# Fitting a helical minibinder to a FluMu gp41 family protein

The site on this Mu-like prophage FluMu gp41 family protein mixes nonpolar side chains with amides, charges and exposed loop backbone. A binder has to cover such a surface while compensating any polar groups that it takes away from water.

Target sequence: MLEKTKIITLQTPLESAGGKLVYTELELKEPVLVQAEQFYERREQKGALNAMRLLISLVSGVPETPLANMQFTDYKRCEAYMLGFLGFDPSTDGNN

Starting binder, 81 residues: SNETPAERGLKKAQLQYVEQSLEEAKKNPKAKGIERKLLQAIEFIEELLENYKDSDDQEFKDKLRDAKSQFEDLLKDHRAQ

Here is the predicted structure of the unmutated complex.
């Protein structure tokens, strides 16, 4: 159940691929289990930054393509919030 | 044709977002910010359809197209009030 959300205001707004929307903020939510599973699966395949971009997409409803253009400091604020839900460094051995 | 478990799981998570968002919009069509949420959902599906354009998984693509059509109908209904 997604009861917590956070709105992250972007320093650099993002444009949708078609140019029809401008995202000035991202609404992030606690992931449901199937979304969190995709983070861990993608991390194994393509690395942590790619996996977190996928997770941000799945909980925010913003496609991955525009998220690739995030200013990195905006990304790090999103990452910090999302890692809080993942319990996050329960251990580095969970990665192997 | 050949789909890895990881590919199947990703499609499942993508549909989970889409279908849950559609059900929430149907249950609460007057929620704050609903127009922006409908527009975002349509853009999300459009990127999925582009990413999967060469896929032969017609059932998955049809589910996406059906959901997109329903979001578009909700958007029309919202704008007509």
């Amino acid at each position: 159940m997604l009861e917590k959300t956070k709105i992250i205001t972007l320093q650099t707004p993002l444009e949708s691929a078609g140019g029809k929307l401008v995202y000035t903020e991202l609404e992030l939510k606690e992931p449901v289990l199937v979304q969190a599973e995709q983070f861990y699966e993608r991390r194994e395949q393509k690395g942590a930054l790619n996996a977190m971009r996928l997770l941000i997409s799945l909980v925010s409803g913003v496609p991955e393509t525009p998220l690739a253009n995030m200013q990195f400091t905006d990304y790090k604020r999103c990452e910090a919030y999302m890692l809080g839900f993942l319990g996050f460094d329960p251990s580095t051995d969970g990665n192997n | 044709s050949n789909e890895t478990p990881a590919e199947r799981g990703l499609k499942k998570a993508q549909l989970q977002y889409v279908e849950q968002s559609l059900e929430e919009a149907k249950k609460n069509p007057k929620a704050k910010g609903i127009e922006r949420k409908l527009l975002q959902a349509i853009e999300f599906i459009e990127e999925l359809l582009e990413n999967y354009k060469d896929s032969d998984d017609q059932e998955f693509k049809d589910k996406l197209r059906d959901a997109k059509s329903q979001f578009e109908d909700l958007l029309k209904d919202h704008r007509a009030q």

All structures and outcomes were computed rather than measured, with each replacement's effect inferred from how a prediction model rated the interface. A script chose the replacements and applied them to the current lead, the best design at that point.

## Round 1: F44H

Binder F44, on helix 2, lay against target loop residues G61 and P63. Histidine was predicted to destabilize the complex and was discarded. It kept G61 but lost P63, and hydrogen bonds elsewhere disappeared, suggesting that the smaller, more polar ring seated this design less well.

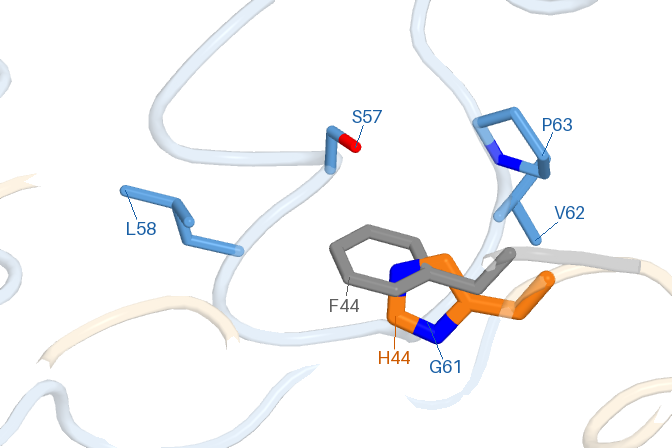
F44H is shown near target G61 and P63, with the old side chain gray, the new one orange and target residues blue. Here and below, any dashes link polar atoms that lie close in one sampled model; the description keeps to bonds found in a majority of the models.

## Round 2: G9Q/Y17L/Q40R

Binder G9 grazed target Q38, Y17 met target G61, and Q40 touched target Y23 while hydrogen-bonding to the S60 backbone. The combination was predicted to be deleterious and was dropped. No reliable pose emerged, so neither a contact nor a single replacement could be blamed.

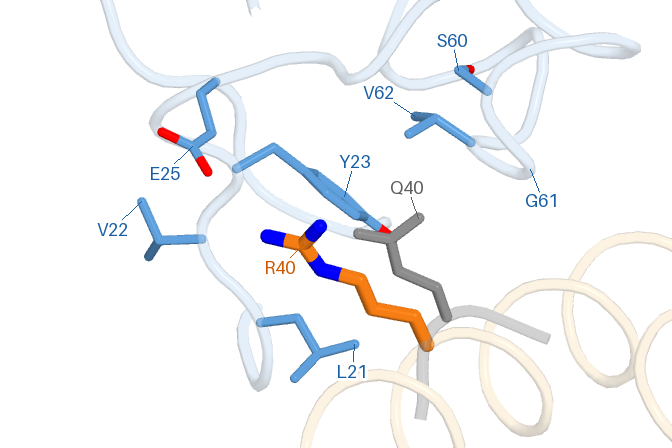
Q40R is shown beside target Y23, S60 and G61.

## Round 3: F44A

Alanine removed the binder ring covering target G61 and P63. The predicted effect was destabilizing, and F44 stayed. A44 reached only P63, and binder Q40 lost its bond to the target S60 backbone. A new bond from binder E43 to target S16 apparently did not compensate.

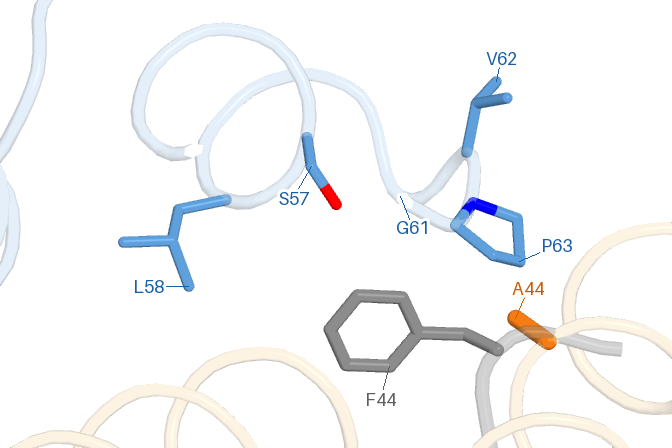
F44A is shown with target G61, V62 and P63.

## Round 4: F44S

Serine put a small hydroxyl-bearing side chain where binder F44 met target G61 and P63. It was predicted to be deleterious and was rejected. S44 and binder Y17 gained hydrogen bonds to the target G61 backbone, but in this design the lost packing probably mattered more.

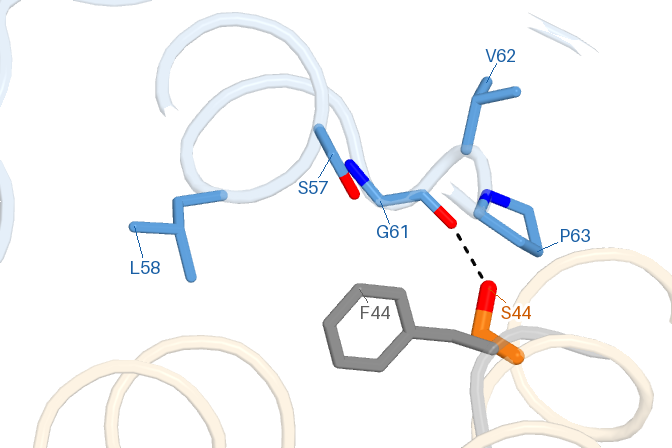
F44S is shown beside target G61 and P63.

## Round 5: K12E

This replacement reversed the charge of binder K12, on helix 1, which only brushed target V34. It was predicted to stabilize the complex, and the variant became the current lead. E12 made no persistent target contact, so its contacts did not explain the gain.

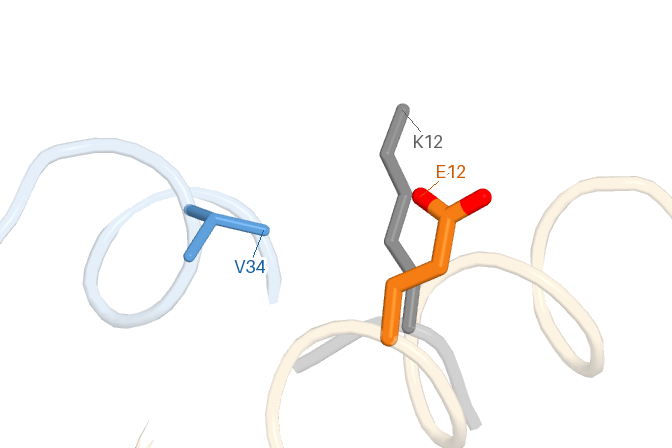
K12E is shown near target V34.

## Round 6: E47K

Binder E47 rested against target P63 and T65, hydrogen-bonding to the T65 side chain and the backbone of E64 and T65. Lysine was predicted to be strongly deleterious and was discarded. The variant could not be placed reliably. A carboxylate accepts hydrogen bonds from backbone amides, whereas lysine's ammonium group cannot, which may have made it a poor partner for this loop.

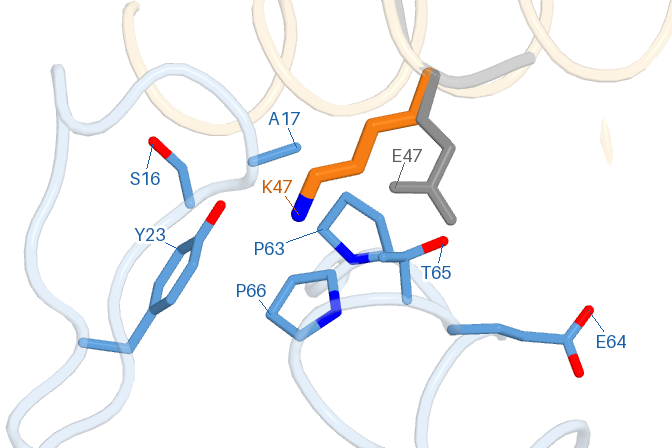
E47K, laid onto the earlier design's pose, is shown near target P63, E64 and T65.

## Round 7: A6W/L10W

Binder A6 touched target E41, while L10 met target L54 and bonded through its backbone to Q38. The pair was predicted to destabilize the complex severely and was dropped. Crowding by the bulky rings was plausible, but there was no dependable pose to check.

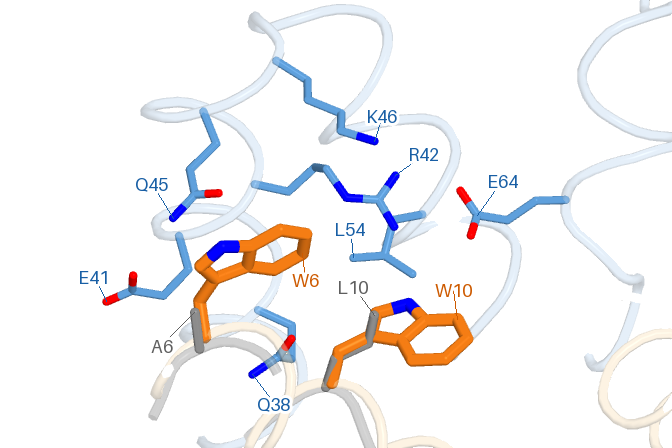
A6W/L10W is shown with target Q38, E41 and L54.

## Round 8: F44A

Alanine again replaced the binder ring over target G61 and P63, now with E12 present. The prediction was deleterious, leaving the current lead unchanged. A44 only skimmed G61, and binder Q40 lost its contacts with target S60 and G61, hinting that the ring helped position its neighbor.

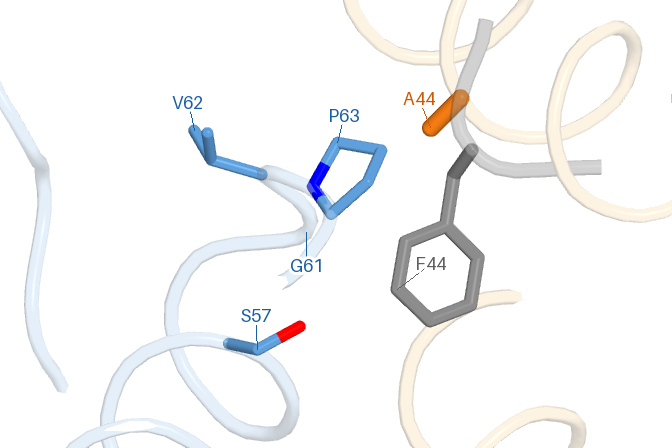
F44A is shown near target S57, G61 and P63.

## Round 9: A13L/F44Y

Binder A13 sat against target V34 and L58, and F44 against target G61 and P63. Together, the replacements were predicted to be strongly beneficial, and both were carried forward.

L13 extended its reach to target Q35 and Q38, while Y44 kept the old ring's partners. Binder Q40 gained a hydrogen bond to the target G61 backbone, and E43 one to target S16. Fuller packing and these bonds may have helped, but neither replacement was tested alone.

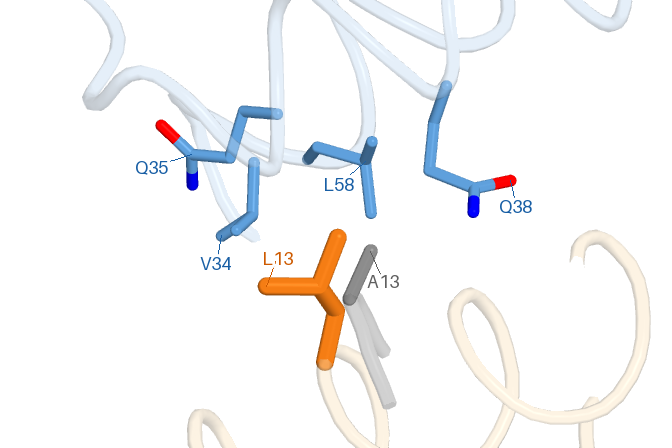
A13L is shown among target V34, Q35, Q38 and L58.

## Round 10: A6T/Y44T/E47D

Binder A6 contacted target Q38 and E41, Y44 covered G61 and P63, and E47 engaged P63 through T65. A large destabilization was predicted, and the set was rejected. T6 preserved its contacts, but T44 hardly reached the loop and D47 lost the bonds to its backbone. Shortening both helix 2 side chains probably loosened the fit, though their effects were inseparable.

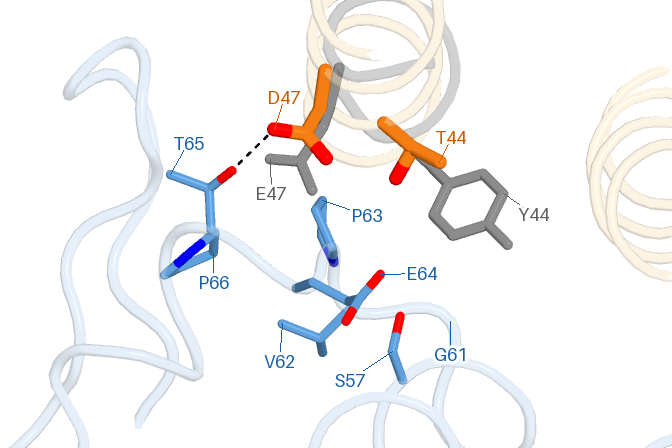
Y44T/E47D is shown along target G61, P63, E64 and T65.

## Round 11: Q40I

Binder Q40 leaned on target L21 and Y23 and hydrogen-bonded to the backbone of S60 and G61. Isoleucine was predicted to be highly deleterious and was not kept. It retained L21 and Y23, but a hydrocarbon side chain cannot form those bonds, and this background apparently offered nothing in exchange.

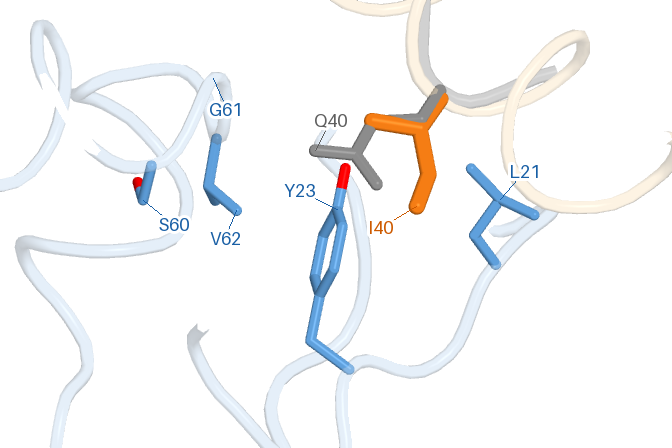
Q40I is shown with target L21, Y23, S60 and G61.

## Round 12: L13A/Q16V/Q40I

Binder L13 contacted target V34, Q35, Q38 and L58; Q16 had no lasting partner; and Q40 bridged target L21 and Y23 to S60 and G61. This combination was predicted to stabilize the complex and became the current lead.

A13 bonded through its backbone to target Q35, V16 met V32 and Q35, and I40 touched L21, Y23 and G61. Binder Y17 also reached target S60, and binder K37 formed a salt bridge with target E27. The helix 1 replacements may have let the binder settle differently, accommodating an isoleucine that had been costly alone.

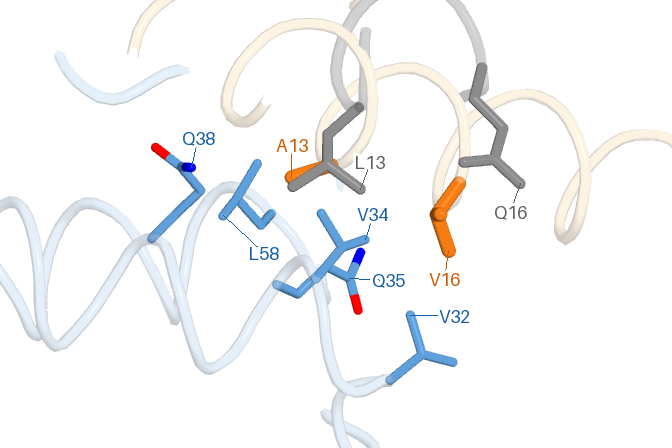
L13A/Q16V is shown beside target V32, V34, Q35 and L58.

## Round 13: Y44F

This replacement removed the hydroxyl from binder Y44, which lay over target G61 and P63. It was predicted to be neutral, so Y44 stayed. F44 kept only G61, suggesting that the hydroxyl contributed little here.

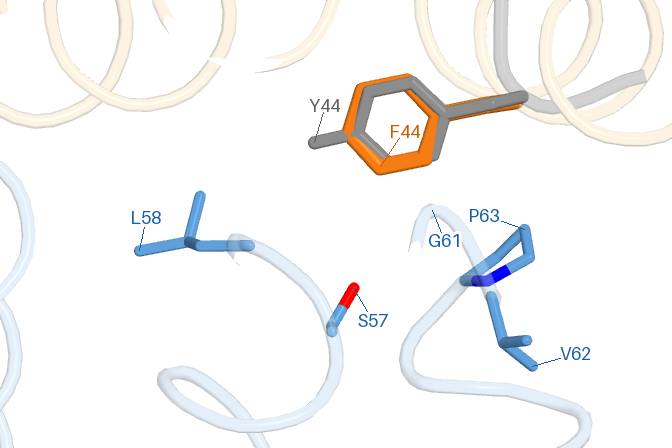
Y44F is shown near target G61 and P63.

## Round 14: Y44N

A small amide replaced the binder ring spanning target G61 and P63. The predicted effect was neutral, and the current lead stood. N44 touched G61 and hydrogen-bonded to its backbone, while binder Y17 gained target V59. These contacts may have offset the missing ring, or this background may have depended less on position 44.

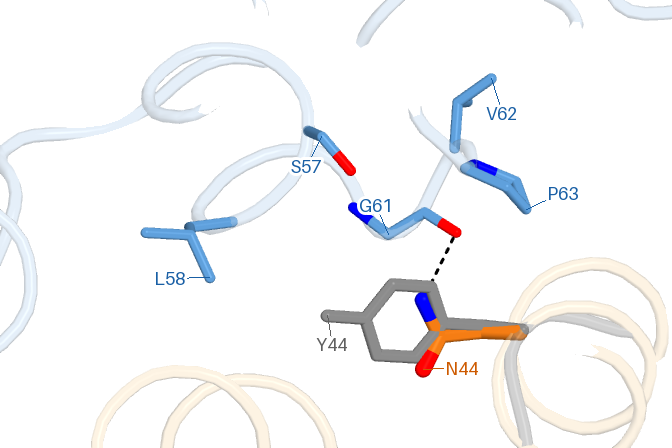
Y44N is shown with target G61, V62 and P63.

## Round 15: L10F/E47M

Binder L10 met target Q38 and L54, while E47 by now touched only target P63. No appreciable change in stability was predicted, and neither replacement was retained. Both new residues kept those partners. Methionine was perhaps tolerated because E47 no longer had hydrogen bonds to the loop to lose.

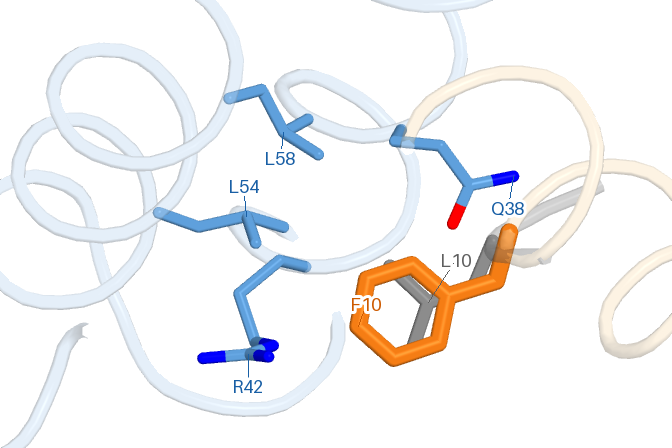
L10F is shown beside target Q38 and L54.

## Round 16: A13L/K37E

Binder A13 nestled against target V34, Q35 and L58, and K37 paired with target E27. The variant was predicted to destabilize the complex greatly and was discarded. E37 lost the salt bridge. L13 gained Q38 but lost the backbone bond to Q35, and binder V16 left target V32 and Q35. Charge repulsion, displacement by leucine, or both could have been responsible.

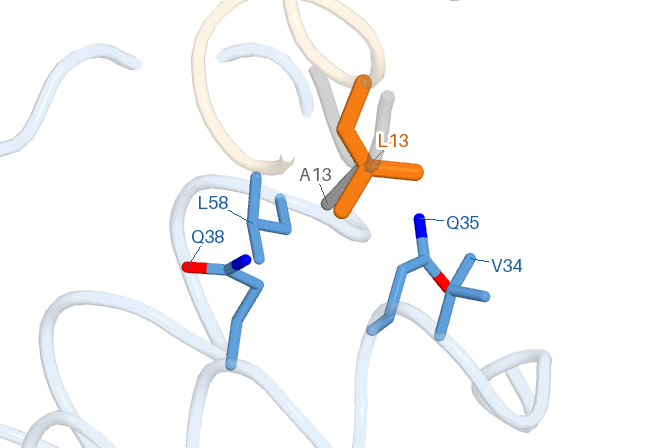
A13L is shown with target V34, Q35, Q38 and L58.

## Round 17: K27N/E43A

Binder K27 had no consistent target contact, whereas E43 lay against target S16 and L21. The pair was predicted to be neutral and was not adopted. N27 remained unengaged and A43 only grazed target L21 and Y23, suggesting that E43's contacts were dispensable.

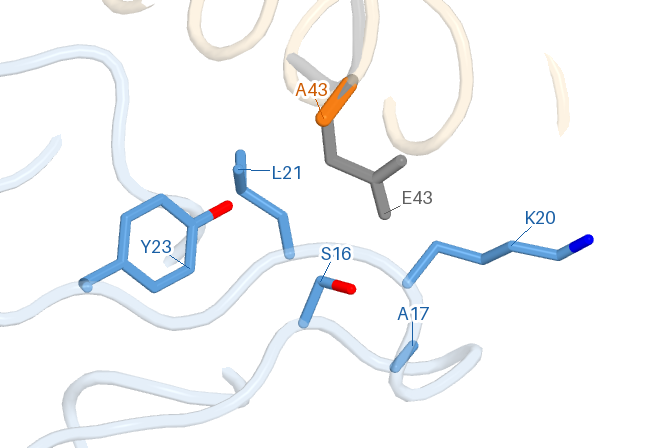
E43A is shown near target S16, L21 and Y23.

## Round 18: E24K/R36H

Binder E24 formed a salt bridge with target K29, and R36 hydrogen-bonded to the target V22 backbone. Predicted stability was essentially unchanged, and the current lead remained. K24 paired with target E27 instead, and H36 rested on target L21, so new contacts probably balanced those lost.

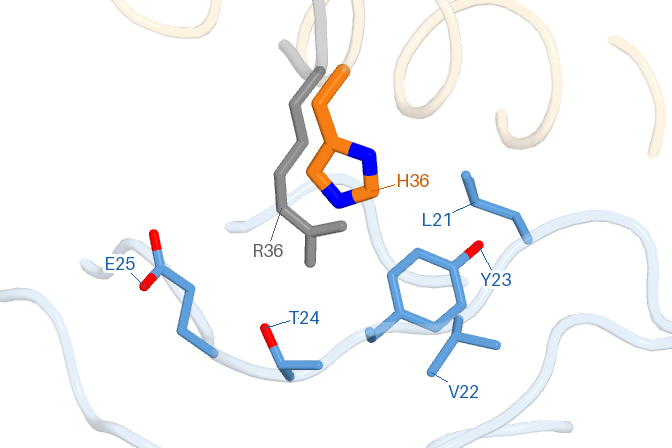
R36H is shown beside target L21, V22 and Y23.

## The final design

The best design came from round 12 and carried K12E/Q16V/Q40I/F44Y, with position 13 back at alanine. It was predicted to form a much more stable complex than the starting binder, with a confidently modelled interface.

Final sequence: SNETPAERGLKEAQLVYVEQSLEEAKKNPKAKGIERKLLIAIEYIEELLENYKDSDDQEFKDKLRDAKSQFEDLLKDHRAQ

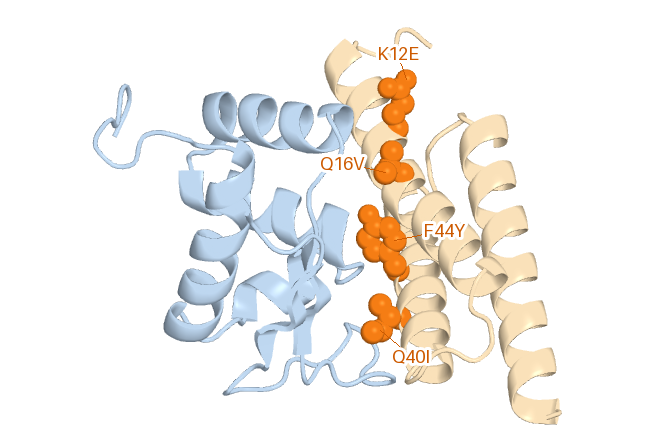
The final complex is shown with the target pale blue, the binder pale orange and side chains differing from the start as orange spheres.

## What this target wants from a binder

On helix 1, the predictions favored a largely nonpolar face: binder L10 against target Q38 and L54, A13 against V34, Q35 and L58, V16 against V32 and Q35, and Y17 against S60 and G61. Leucine at 13 accompanied both a large gain and a large loss, so its value remained unresolved.

On helix 2, they favored covering target L21, Y23, G61 and P63. Binder position 40 did better with hydrogen-bonding glutamine in the L13/Q16 background, and isoleucine was favored only alongside A13 and V16. Phenylalanine or tyrosine was the safest choice at 44, although asparagine was tolerated late. Position 47 accepted glutamate or, later, methionine. Binder K37 complemented target E27, while positions 24, 27, 36 and 43 tolerated the replacements tried.

The predictions argued against lysine at 47 and against histidine, alanine or serine at 44 in the early designs. Paired tryptophans at 6 and 10, joint shortening of 44 and 47, and glutamate at 37 also appeared in strongly disfavored variants, though only in combinations.